# Mutations in a minibinder directed at a Rhodococcus glyoxalase

The target was a glyoxalase from the Rhodococcus erythropolis group.

Target sequence: MAFDISALNPKQQEVVAFWQGYNVPGEWRLGATDERGATEVFMKGDGFEWSILIEPNGEMATQERRDGGEWETGIEI

Starting minibinder sequence: QRSLETWIKIVEELRKSGKVSTKELRKLDAALKYIMIVEGMLIYAKRKLEEGNEKAEEAIAELEEELEDGEEELEELIEEVEEEAAQ

All structures were predicted, and each mutation's effect was inferred by comparing modelled interfaces rather than measured.

## Round 1: Y34R

Tyr34, on the binder's second helix, rested against the target's Glu64. Replacing it with arginine left predicted affinity essentially unchanged, and the starting design remained the baseline. Arg34 formed a salt bridge with Glu64 but also approached the target's positively charged Arg66, so attraction and repulsion may have cancelled.

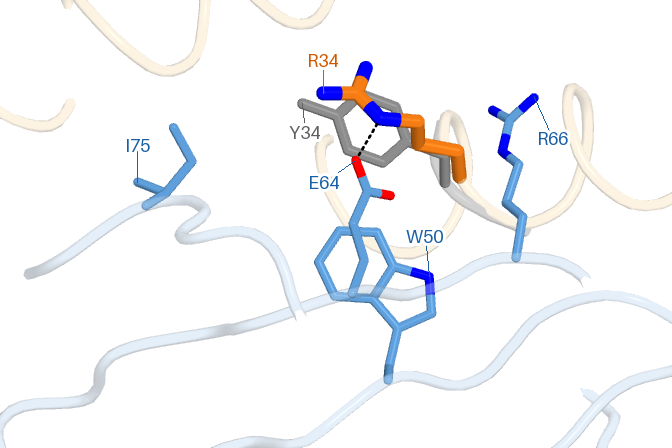
Y34R beside target Trp50, Glu64, Arg66 and Ile75, with the old side chain in gray, the new one in orange and target residues in blue. Only one of the repeated predictions is pictured each time, with dashes for its possible hydrogen bonds; only those that persist from model to model count as bonds in the text.

## Round 2: Y44W

Further along the same helix, Tyr44 lay against the target's Phe18 and Met60. Predicted affinity increased with tryptophan, and Y44W entered the baseline. Trp44 kept both contacts and extended to target Glu14, Val15 and Ile77, suggesting that the larger ring covered this mostly hydrophobic patch more fully. Elsewhere, binder Lys33 exchanged side-chain packing with target Pro25 for a hydrogen bond to its backbone.

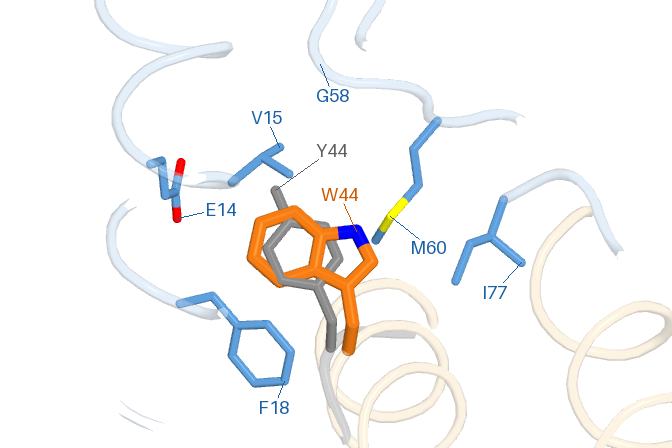
Y44W among target Glu14, Val15, Phe18, Gly58, Met60 and Ile77.

## Round 3: E73V

Glu73, on the binder's third helix, formed a salt bridge with target Arg66. Valine was computed to be unfavorable and was not kept. Short and uncharged, it made no lasting contact with the target, and the missing charge pair probably accounted for the loss.

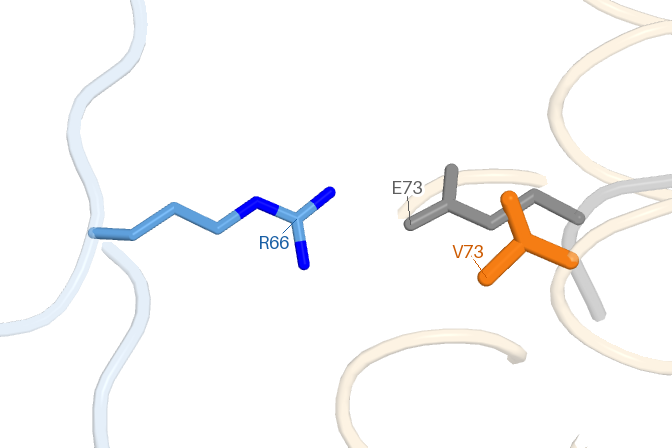
E73V near target Arg66.

## Round 4: M41Q

Met41, on the second helix, touched the target's Trp19, Thr62 and Ile77. Glutamine was predicted to be tolerated, though without a gain, so methionine stayed. Gln41 remained against Trp19 and hydrogen-bonded to Thr62, while both it and binder Trp44 lost touch with Ile77. The polar bond may have compensated for reduced hydrophobic packing.

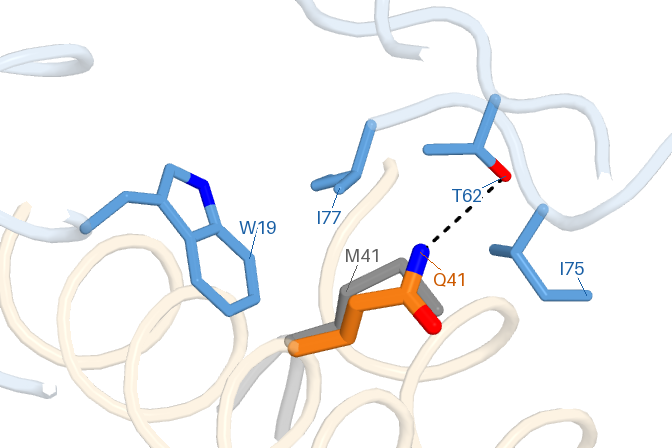
M41Q with target Trp19, Thr62, Ile75 and Ile77.

## Round 5: E66I

The binder's Glu66, on the third helix, only grazed target Ile75. Predicted binding was about the same with isoleucine, and the baseline stood. Ile66 settled against Ile75, a natural hydrophobic pairing, but binder Lys33 lost its hydrogen bond to target Pro25, possibly offsetting any benefit.

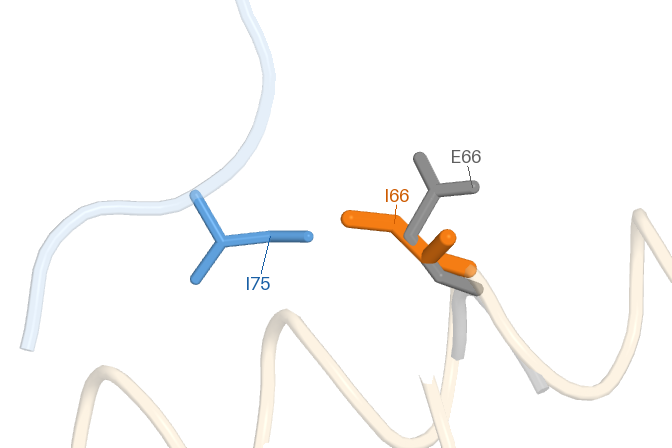
E66I next to target Ile75.

## Round 6: E73R

This mutation reversed the charge of binder Glu73, the salt-bridge partner of target Arg66. Predicted affinity decreased, and glutamate was retained. Arg73 placed a positive charge near Arg66, presumably replacing attraction with repulsion. Packing also shifted along the second helix, where binder Tyr34 and Ile37 left target Phe48 and met Trp50 and Trp19, respectively.

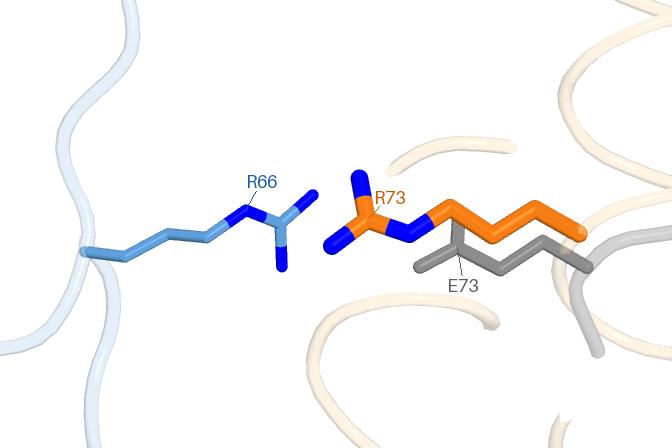
E73R near target Arg66.

## Round 7: Y34R

Arginine was introduced at position 34 again, now in the baseline containing Trp44, where Tyr34 contacted target Phe48 and Glu64. Predicted binding was stronger, and Y44W/Y34R became the baseline.

Arg34 lay against target Trp50, still near Arg66 and without the Glu64 salt bridge of round 1. Binder Ile37 gave up target Phe48 for Trp19 and Met43, and binder Lys33 regained packing with Pro25. Arginine pairs well with aromatic rings, and this contact or the surrounding repacking may have outweighed the repulsion. Since the same mutation had been neutral alongside Tyr44, its benefit appeared to depend on the background.

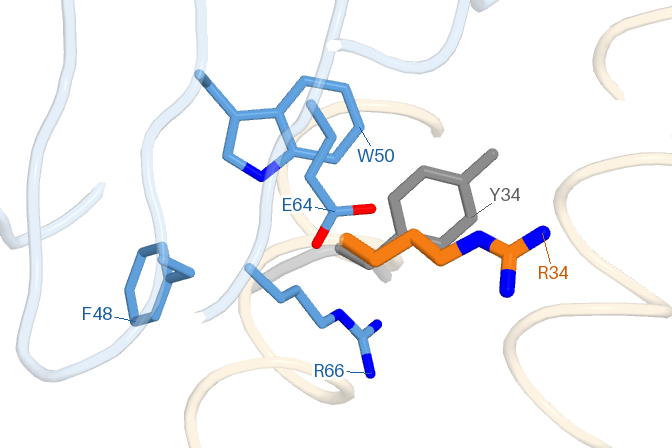
Y34R with target Phe48, Trp50, Glu64 and Arg66.

## Round 8: K33L

Lys33, on the second helix, stretched across target Val24, Pro25, Met43 and Phe48 and hydrogen-bonded to the Pro25 backbone. Leucine was computed to be neutral and was not adopted. It held only Pro25 and Phe48, and neighboring contacts rearranged, with binder Arg34 moving from target Trp50 to Phe48. Hydrophobic contact seemed sufficient here, even without a positive charge or the hydrogen bond.

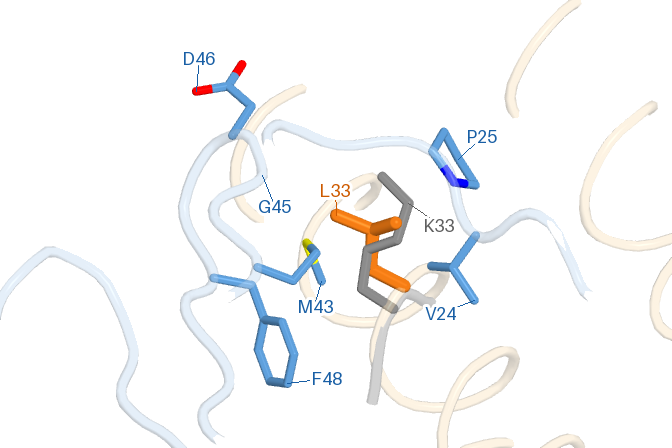
K33L among target Val24, Pro25, Met43, Gly45, Asp46 and Phe48.

## Round 9: K33E

The same lysine, which spanned the target's Val24–Pro25 loop, Met43 and Phe48, was next changed to glutamate. Predicted affinity decreased sharply, and Lys33 stayed. Glu33 touched only Phe48, while binder Arg34, Met36 and Met41 lost contact with target Trp50, Val24 and Met60, respectively. Because leucine had been tolerated, the likely problem was the introduction of a carboxylate onto a hydrophobic surface near target Asp46.

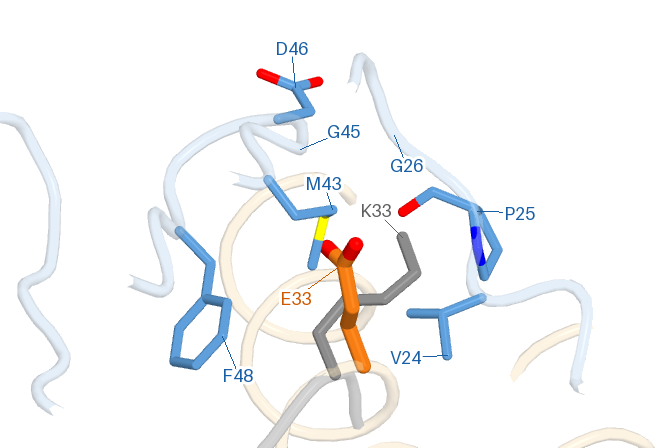
K33E among target Val24, Pro25, Gly26, Met43, Gly45, Asp46 and Phe48.

## Round 10: I37V

Ile37, on the second helix, nestled against target Trp19, Met43 and Trp50. Shortening it to valine made little difference to predicted binding, and isoleucine was kept. Val37 reached only Trp50, suggesting that a smaller branched hydrophobic residue could supply the essential packing.

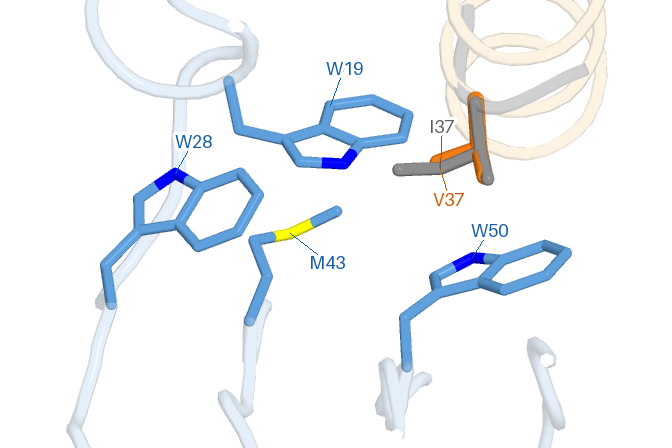
I37V with target Trp19, Trp28, Met43 and Trp50.

## Round 11: R26K

Arg26, early in the binder's second helix, contacted target Asp46. Lysine was predicted to be tolerated, leaving the baseline unchanged. It preserved both the contact and the positive charge beside this acidic loop residue, as expected of a conservative exchange.

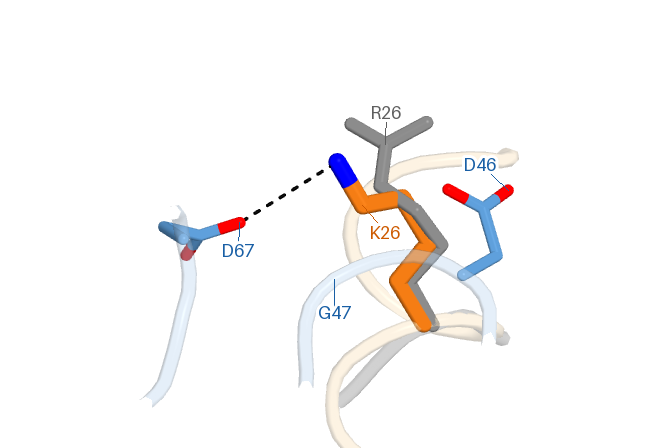
R26K near target Asp46, Gly47 and Asp67.

## Round 12: R26Q

Glutamine removed the charge from binder Arg26, the neighbor of target Asp46. Predicted affinity again held steady, and arginine remained. Gln26 still touched Asp46, and binder Asp29 gained contact with target Phe48. A neutral polar side chain therefore appeared adequate.

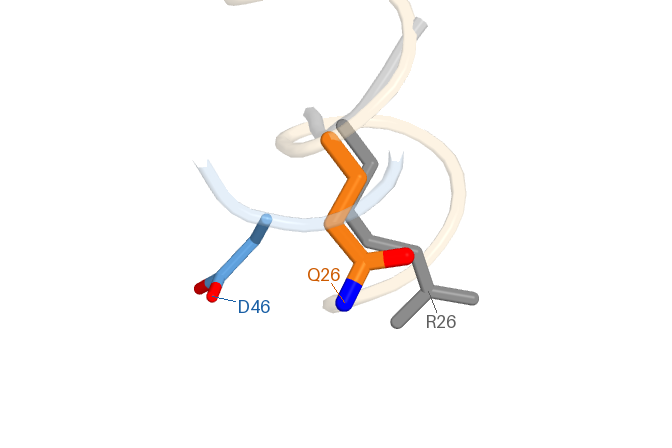
R26Q beside target Asp46.

## Round 13: E73M

Binder Glu73, paired with target Arg66, was replaced by methionine. The mutation was predicted to be damaging and was discarded. Met73 found no stable partner, and binder Ala30 and Lys33 lost touch with target Arg66 and Val24, respectively. With valine and arginine also unfavorable, the position seemed to need negative charge rather than simply a long side chain.

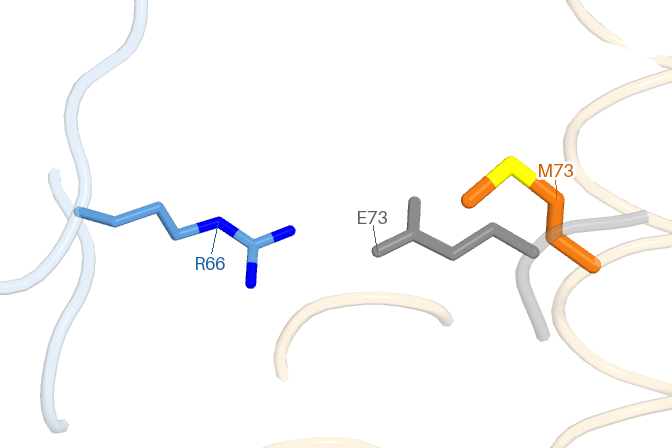
E73M near target Arg66.

## Round 14: A31R

Ala31, on the second helix, made only marginal contact with target Arg66. Predicted binding was much weaker with arginine, so alanine stayed. Arg31 brought positive charge close to Arg66, already near binder Arg34, and binder Ala30 and Lys33 lost their respective contacts with target Arg66 and Val24. Accumulated like charge was a plausible cause, although added bulk may have contributed.

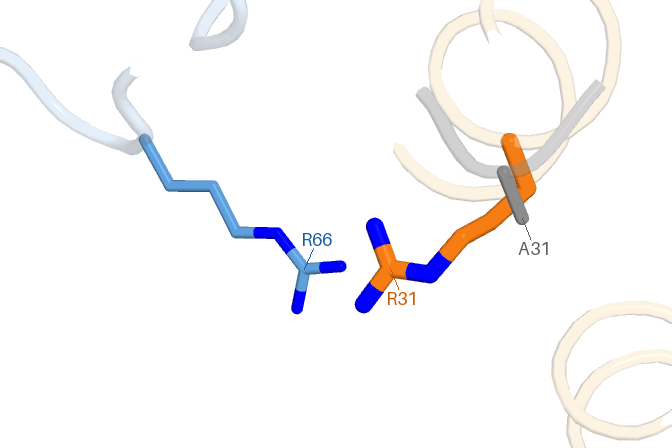
A31R near target Arg66.

## Round 15: R26L

Leucine was substituted for binder Arg26, which adjoined target Asp46. It was computed to be unfavorable and was not carried forward. Leu26 still contacted Asp46, while binder Ala30 lost target Arg66. Given the tolerance of lysine and glutamine, the aspartate probably preferred a polar neighbor to a hydrocarbon.

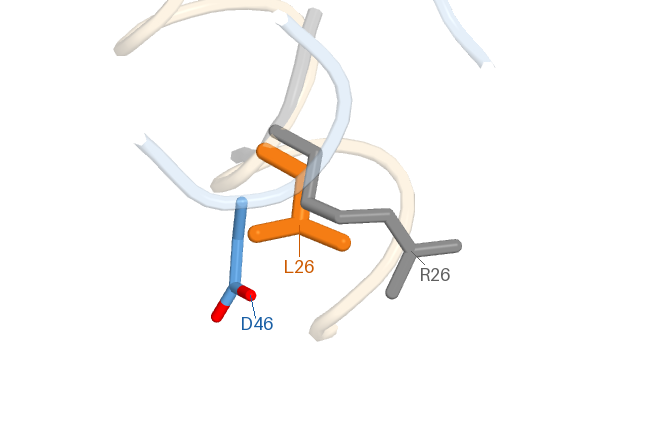
R26L beside target Asp46.

## Round 16: W44K

Binder Trp44 covered target Glu14, Val15, Phe18, Met60 and Ile77. Changing it to lysine was predicted to be severely damaging, and tryptophan was retained. The variant could not be placed reliably on the target, so its contacts could not be interpreted. A thin, charged side chain was presumably a poor replacement for an aromatic ring on this largely nonpolar surface.

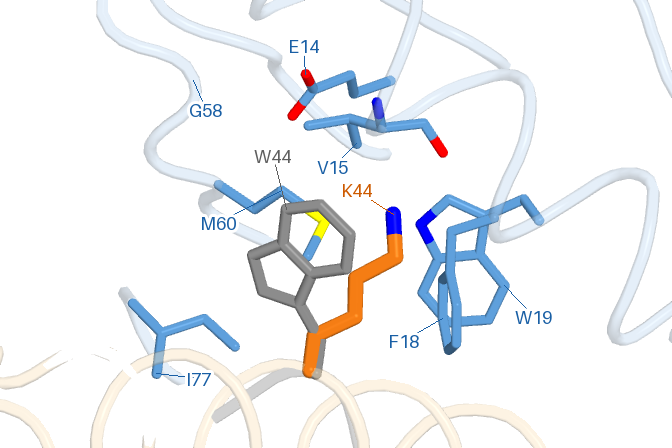
W44K laid onto the earlier design's pose, with target Glu14, Val15, Phe18, Trp19, Gly58, Met60 and Ile77.

## Round 17: E66K

In the current baseline, binder Glu66 rested against target Ile75. Predicted affinity decreased with lysine, and the mutation was rejected. Lys66 kept that contact, but binder Lys33 lost target Val24 and the Pro25 hydrogen bond, and binder Arg34 left target Trp50. The local contacts did not explain these changes. Since isoleucine had been tolerated, the added positive charge was a likelier cause than the loss of the acid.

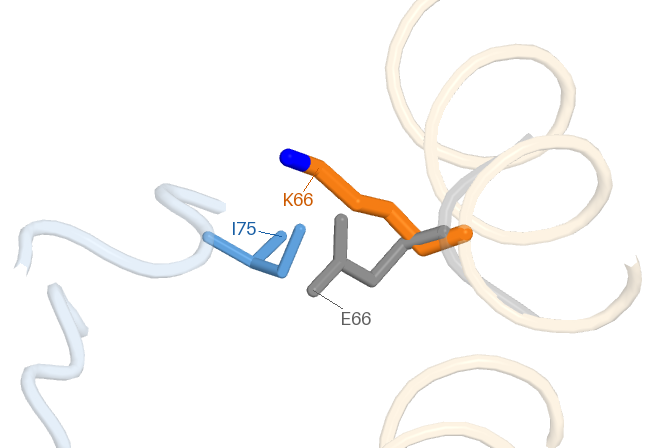
E66K next to target Ile75.

## The resulting design

The best design was Y44W/Y34R. Its interface was modelled with confidence, and its predicted binding was much stronger than that of the starting design.

Final sequence: QRSLETWIKIVEELRKSGKVSTKELRKLDAALKRIMIVEGMLIWAKRKLEEGNEKAEEAIAELEEELEDGEEELEELIEEVEEEAAQ

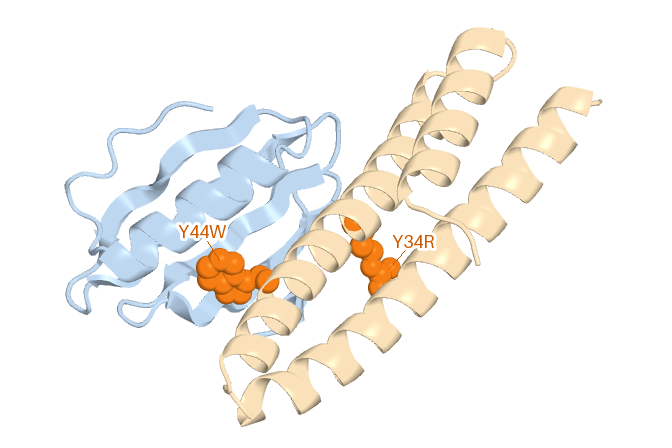
The final complex, with the target in pale blue, the binder in pale orange and the side chains that differ from the start as orange spheres.

## What the predictions favored

The binder's second helix carried most of the modelled interface. The predictions favored a large aromatic residue at position 44, ideally tryptophan among those tried, over the target patch around Phe18 and Met60. With Trp44 present, they favored arginine at 34, against target Trp50. Position 37 accepted isoleucine or valine, 41 methionine or glutamine, and 33 lysine or leucine, all able to lie against nonpolar target side chains. Position 26 suited a polar or basic residue beside target Asp46.

On the third helix, the predictions favored glutamate at 73 to pair with target Arg66, while position 66 accepted glutamate or isoleucine against target Ile75. Backbone hydrogen bonds from binder Met36 and Gly40 to target Tyr22, and the contacts of binder Ala59 and Leu63 with target Ile77, also belonged to the interface but were not tested.

The largest predicted losses came from placing charge on hydrophobic patches, with lysine at 44 or glutamate at 33, and from arginine at 31 beside target Arg66. The predictions also argued against leucine at 26, lysine at binder position 66, and giving up the salt bridge at 73.